The target is large ribosomal subunit protein eL19.

Target sequence: MTDLSAQKRLAADVLDVGKNRVWFNPERQGDIADAITREDVRELVDEGAIQAKDKKGNSRGRARERQKKRAYGHQKGAGSRKGKAGARQNSKEDWESRIRAQRTKLRELRDEGTLSSSQYRDLYDKAGGGEFDSVADLERYIDANHGDA

Starting minibinder sequence: GGPVSPENQALIAALDQFLETLRQRLEQGEATPGRIRRLMRRLLFENPELARQFIGDFEREARIVERITSAQSYYEFVEDQIDMLKDHLREQ

This is the structural model for those sequences.
């Protein structure tokens, strides 16, 4: 159905293998069909949608685990326990939630006319760079630096 | 402002159609952040005027937000970028 021959040639070039060693995941063919650039192909390789197949009969090549994965001396941090619950596991989800809340607020301020397009763009970039810890922090910054009465 | 030029009207229409396509794929469960990023590259490849004006902004922001793991949140980021682009096109 979908002609992926251009993608196969590109993938063979990116992977530095013959086209007969290029494997496309059958469940991802729509995504592969959208690929145009070498960077697109590299991302699809990283995601597992495109792979270079081994010749039949190989083991997976010596998995030389350098000595053990990561031997330790031991212990983490020097010091006290970091005992705060959730401090580590939630960091990504917490960041995503905080940035979405800040962006929602910025859209509201733009839509009601409180921020010009240029101010909105500037604040949007600062929020994405991590400049504000919360919506309250963002609002305080706006009042001090970009505020209108 | 003044009226939007016919060229910029066409670019705005292409951006609107692109967002609608993304929304439909998201609703069908067929969008991931990676696929959205690749579709964005295709849009810019097919529309060199957009690429010339805004490609650095999109690439920089995409790298900053690669921590976004949900397709919905990534779509919202892309929608924001496209809305800013449309505002720029209307102001020319």
């Amino acid at each position: 159905m979908t002609d992926l021959s251009a993608q196969k040639r590109l993938a063979a070039d990116v992977l530095d293998v013959g086209k007969n060693r290029v494997w496309f995941n059958p469940e991802r063919q729509g995504d592969i069909a959208d690929a145009i650039t070498r960077e697109d192909v590299r991302e699809l390789v990283d995601e597992g949608a495109i792979q270079a197949k081994d010749k039949k009969g190989n083991s997976r090549g010596r998995a030389r685990e350098r000595q053990k994965k990561r031997a330790y001396g031991h212990q983490k941090g020097a010091g006290s326990r970091k005992g705060k619950a959730g401090a580590r596991q939630n960091s990504k989800e917490d960041w995503e939630s905080r940035i979405r809340a800040q962006r929602t607020k910025l859209r509201e301020l733009r839509d009601e006319g409180t921020l010009s397009s240029s101010q909105y763009r500037d604040l949007y970039d600062k929020a994405g760079g991590g400049e504000f810890d919360s919506v309250a922090d963002l609002e305080r910054y706006i009042d001090a630096n970009h505020g209108d009465a | 402002g003044g009226p939007v030029s016919p060229e910029n009207q066409a670019l705005i229409a292409a951006l609107d159609q692109f967002l609608e396509t993304l929304r439909q794929r998201l609703e069908q469960g067929e969008a991931t952040p990676g696929r959205i990023r690749r579709l964005m590259r295709r849009l810019l490849f097919e529309n060199p005027e957009l690429a010339r004006q805004f490609i650095g902004d999109f690439e920089r922001e995409a790298r900053i937000v690669e921590r976004i793991t949900s397709a919905q949140s990534y779509y919202e980021f892309v929608e924001d970028q496209i809305d800013m682009l449309k505002d720029h096109l209307r102001e020319q």

All structures and outcomes described here are computed predictions about the binding interface, not measurements.

## Trial 1: R37K+R42V+S73W

R37K+R42V+S73W weakens the modelled interaction relative to the starting design. In the binder's second helix, Arg37 and Arg42 form salt bridges with target Glu43 and Asp34 respectively, whereas Lys37 and Val42 find no lasting partner. In the fourth helix, Trp73 spreads across the target from Trp95 to Arg103. This broader contact apparently cannot offset the lost charge pairs, although the binder also shifts and no single edit can be blamed.

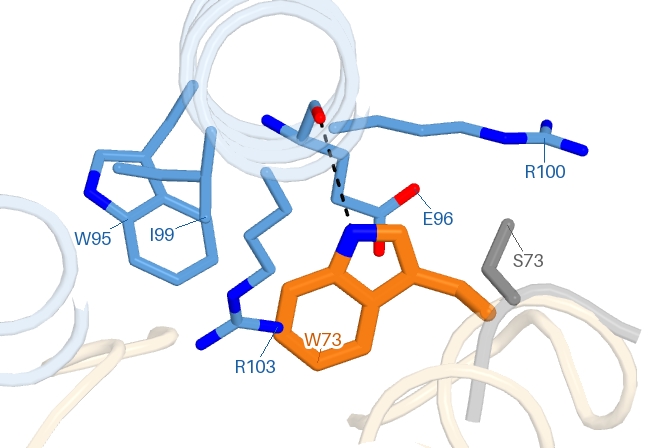
S73W near target Trp95, Glu96 and Arg100, with the old binder laid onto the new pose, the old side chain gray, the new one orange and target residues blue. These views use one predicted model apiece and draw its polar contacts as dashes; the description keeps to bonds found in a majority of the models.

## Trial 2: R41D

With R41D, the modelled interaction becomes much weaker. Binder Arg41 pairs with an acidic cluster of target Glu39, Asp40 and Glu43, which probably repels the short, negative aspartate. Those salt bridges vanish, the binder moves, and its Arg35 leaves target Asp34 for Asp40.

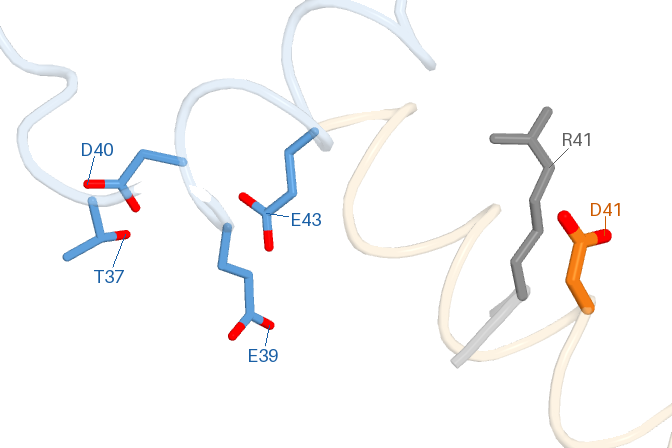
R41D beside target Glu39, Asp40 and Glu43.

## Trial 3: S73V

S73V strengthens the modelled interaction and is carried forward. Binder Ser73 hydrogen-bonds to target Glu96 and Arg100, while valine simply rests against Arg100. A compact nonpolar group may suit the aliphatic stretch of that arginine better than a hydroxyl does.

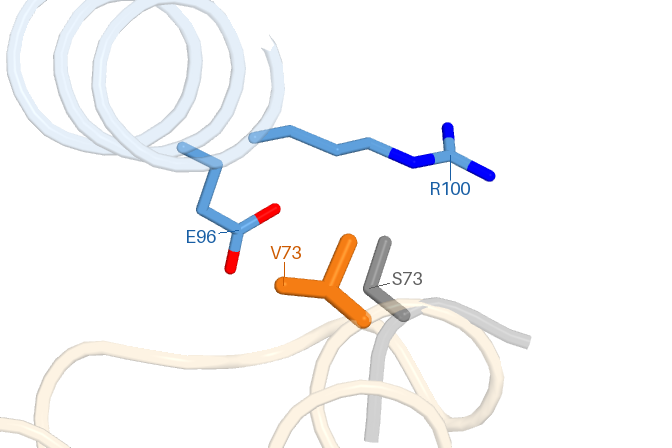
S73V with target Glu96 and Arg100.

## Trial 4: Q28A+L43F+E66K

The modelled interaction grows stronger with Q28A+L43F+E66K, and all three edits are kept. They lie in the binder's first, second and third helices respectively, and none of these positions consistently touches the target before or after. Elsewhere, binder Glu61 gains a salt bridge to target Arg103, while binder Ile68 and Phe77 settle against target Glu96 and Ile99. The benefit may therefore be indirect, and its source among the edits is unresolved.

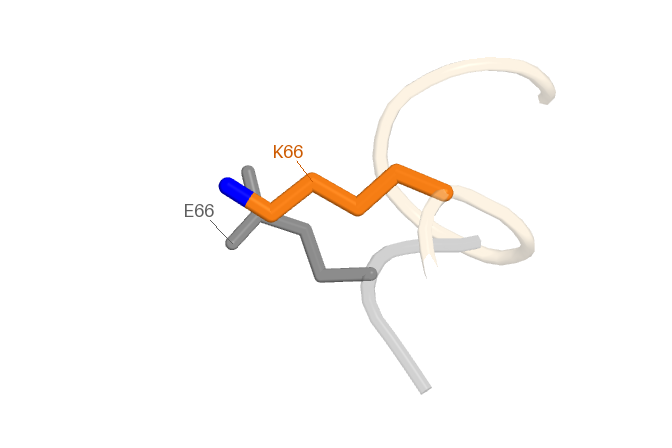
E66K, with no target residue near enough to be drawn.

## Trial 5: R37L+R38G+R41L

R37L+R38G+R41L leaves the modelled interaction far weaker than in the best design so far. The binder's second helix loses the arginines that pair with target Asp31, Asp40, Glu43 and Glu47. Of the replacements, only Leu41 reaches the target, grazing Ile36, and the binder repositions. Lost charge complementarity is the likely cause, though glycine may also destabilize the helix.

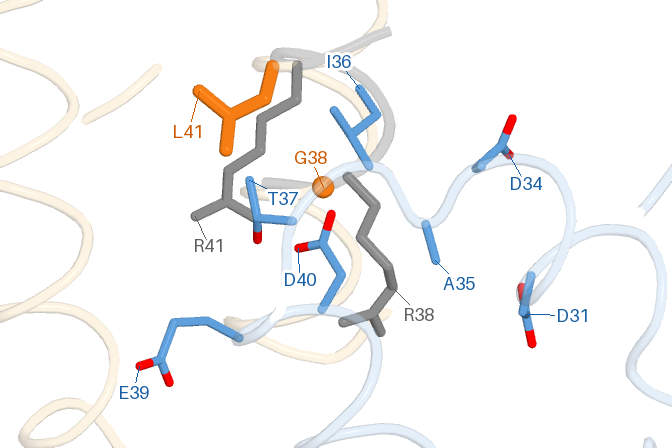
R38G+R41L near target Asp31, Ile36, Glu39 and Asp40.

## Trial 6: V73D

V73D greatly weakens the modelled interaction. Binder Asp73 replaces valine's packing against target Arg100 with a salt bridge, but binder Glu76 loses its own bridge to that arginine. Packing against target Glu96 and Ile99 is also lost, although contacts appear at Trp95 and Tyr124. The aspartate plausibly competes for a charge that already has a partner.

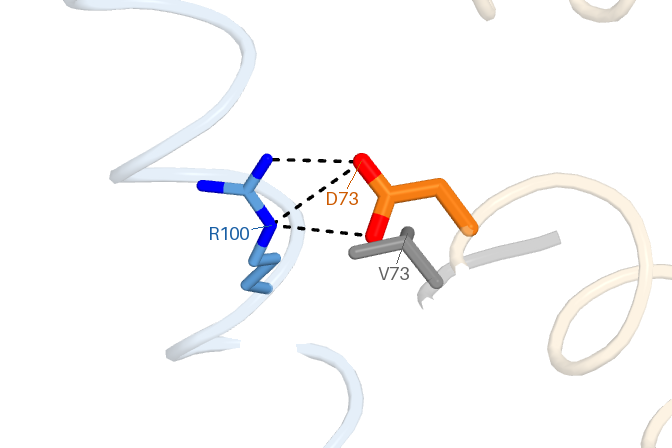
V73D next to target Arg100.

## Trial 7: E76A

Under E76A, the modelled interaction is much weaker. Glu76, on the binder's fourth helix, forms a salt bridge with target Arg100, which alanine scarcely reaches. Binder Val73 also slips from Arg100 toward target Trp95 and Glu96. Together with the previous trial, this suggests that the Glu76 bridge holds this region in place.

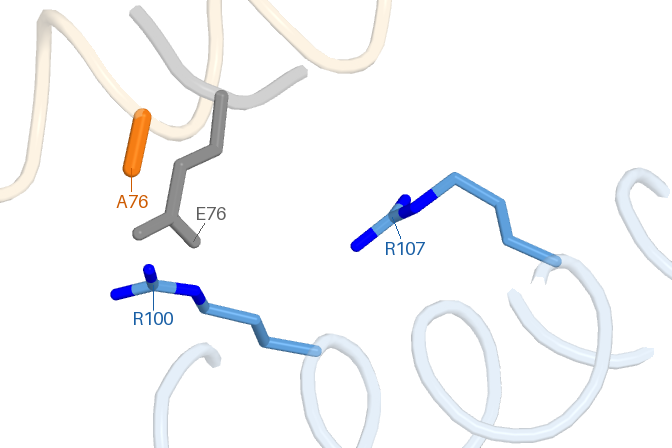
E76A with target Arg100 and Arg107.

## Trial 8: A62M

A62M leaves the modelled interaction essentially unchanged and is not retained. Neither alanine nor methionine at this position in the binder's third helix keeps contact with the target, so the longer side chain seems to have nothing to engage.

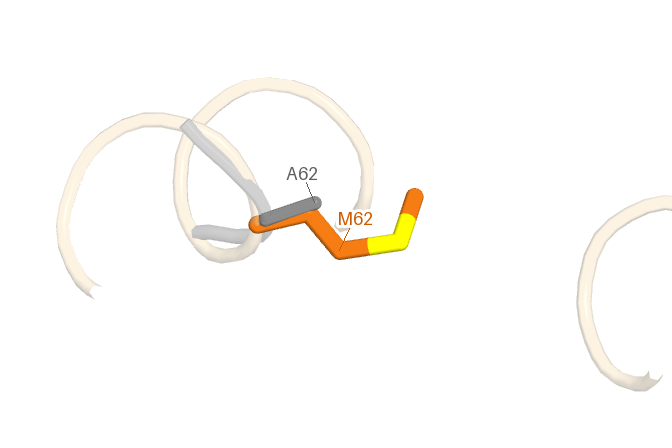
A62M, with no target residue close enough to show.

## Trial 9: D80Y

The modelled interaction stays about level with D80Y, so the aspartate remains. On the binder's fourth helix, Asp80 forms a salt bridge with target Arg107 and a hydrogen bond with Tyr124. Tyrosine instead lies against target Arg103, Arg107 and Tyr124 and hydrogen-bonds to Thr104, while binder Glu79 takes over the bridge to Arg107. Gains and losses appear to cancel.

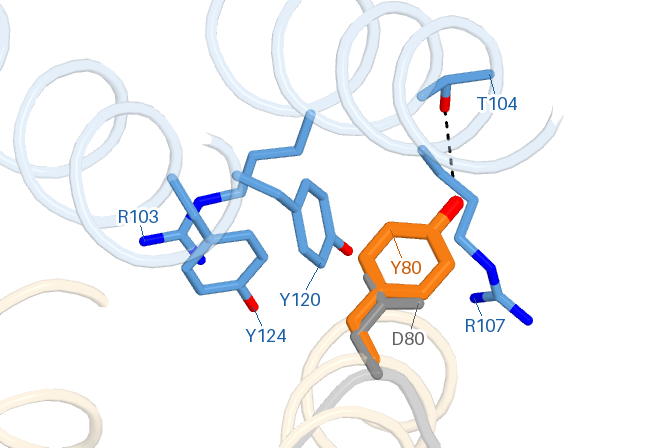
D80Y among target Arg103, Thr104, Arg107 and Tyr124.

## Trial 10: F77L

F77L makes the modelled interaction far weaker. Phe77, in the binder's fourth helix, covers target Ile99, Arg100 and Arg103. Leucine keeps Arg103 and reaches target Tyr124, but gives up the others. Hydrophobicity alone seems insufficient here, where a broad, flat ring can span neighbouring turns of the target helix.

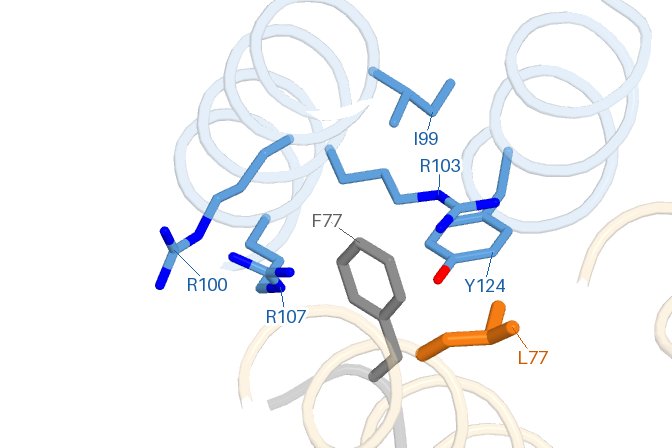
F77L with target Ile99, Arg100, Arg103 and Tyr124.

## Trial 11: R67W+Q72W+D80W

R67W+Q72W+D80W yields a weaker modelled interaction. Binder position 67 moves from target Trp95 to Lys92, and position 72 loses its faint contact with target Arg100. Binder Trp80 lies against target Arg100, Arg103 and Tyr124 without the aspartate's salt bridge or hydrogen bond, and binder Val73 loses its hold on Arg100. The added bulk may disturb the fit, but since tyrosine is tolerated at position 80, an aromatic ring there need not be the cause.

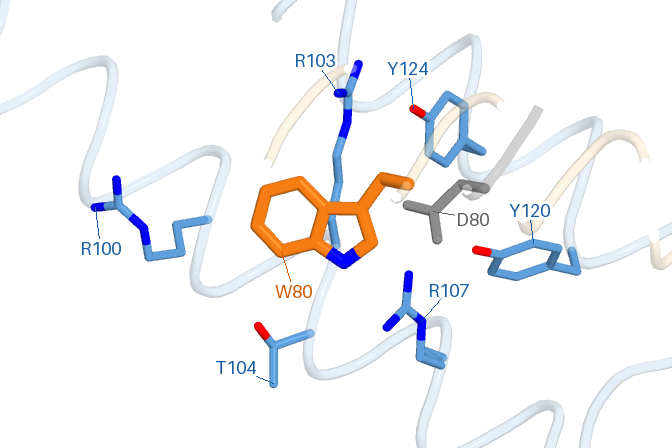
D80W near target Arg100, Arg103, Arg107 and Tyr124.

## Trial 12: R35A+Q81L+M84F

The modelled interaction weakens with R35A+Q81L+M84F. Binder Ala35 cannot reproduce the arginine's salt bridges to target Asp31 and Asp34. In the fourth helix, Phe84 keeps methionine's contacts with target Tyr120 and Arg121 but loses Tyr124, which binder position 81 only brushes before and after. Either loss could contribute, and the trial does not separate them.

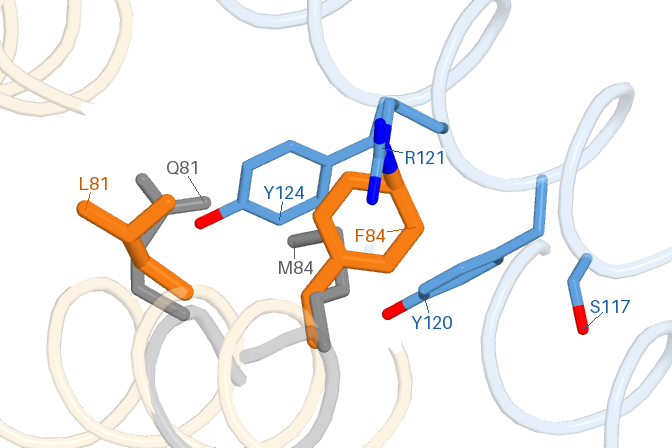
Q81L+M84F beside target Tyr120, Arg121 and Tyr124.

## Trial 13: R38N

R38N sharply weakens the modelled interaction. Binder Arg38 bridges to target Asp31, Glu43 and Glu47 and leans on Asp40 and Leu44. The shorter, neutral asparagine only skims Asp31, and the binder shifts. Arginine's reach and charge appear to outweigh any repulsion from nearby target Arg28.

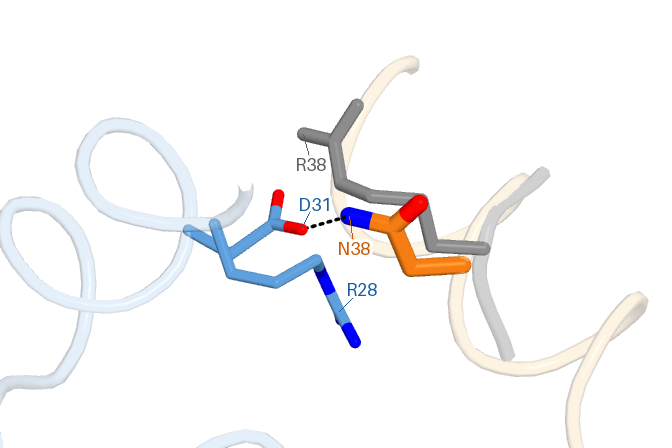
R38N with target Arg28 and Asp31, the old binder laid onto the new pose.

## Trial 14: V65G

V65G gives a stronger modelled interaction and joins the best design so far. Val65, in the binder's third helix, lightly touches target Trp95 and Arg103, whereas glycine makes no persistent contact. Elsewhere, binder Arg41 regains a salt bridge to target Glu39, and binder Arg35 meets target Gly30. Removing the side chain may let the binder settle, but the local contacts do not explain the gain.

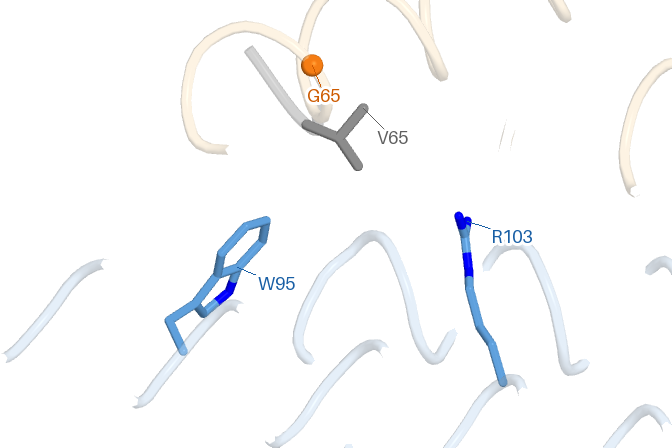
V65G near target Trp95 and Arg103.

## Trial 15: F45H+T69S+V73S

With F45H+T69S+V73S, the modelled interaction gets much weaker. Binder His45 still contacts target Ile36, though it is more polar than phenylalanine, and Ser69 in the binder's loop preserves threonine's hydrogen bonds to target Glu96. Binder Ser73 largely loses the contact with target Arg100. The reversion probably contributes, given the result of S73V alone, but may not account for the whole decline.

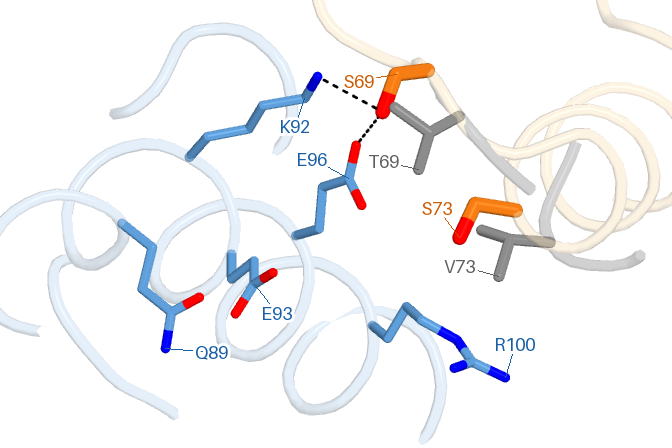
T69S+V73S with target Lys92, Glu93, Glu96 and Arg100.

The best design overall comes from trial 14 and carries Q28A+L43F+V65G+E66K+S73V. Its modelled interaction is far stronger than that of the starting design, and its interface is predicted with confidence.

Final sequence: GGPVSPENQALIAALDQFLETLRQRLEAGEATPGRIRRLMRRFLFENPELARQFIGDFEREARIGKRITSAQVYYEFVEDQIDMLKDHLREQ

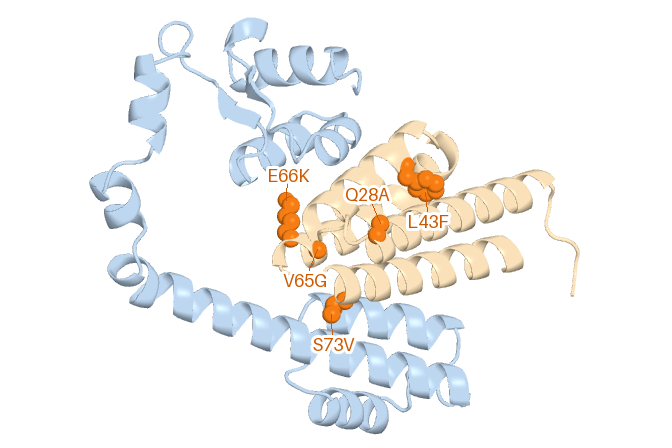
The final complex, with the target pale blue, the binder pale orange and side chains that differ from the start as orange spheres.

The predictions favor a binder that complements two distinct surfaces of eL19. Facing the target's acidic patch from Asp31 to Glu47, they favor long, positive side chains on the second helix. The evidence is clearest for binder Arg38 and Arg41, while Arg35, Arg37 and Arg42 are tested only in combined edits. Facing the target's basic and hydrophobic surface around Arg100, they favor a small nonpolar residue at binder position 73, glutamate at 76 and phenylalanine at 77. Binder position 80 accepts aspartate or tyrosine, and glycine is preferred to valine at 65.

The changes to avoid are those that neutralize or reverse the second helix's charges, remove binder Glu76, place a competing acid at 73 or trade the ring at 77 for leucine. A new salt bridge or a bulkier side chain is not expected to help if it displaces the contacts that already carry the interface.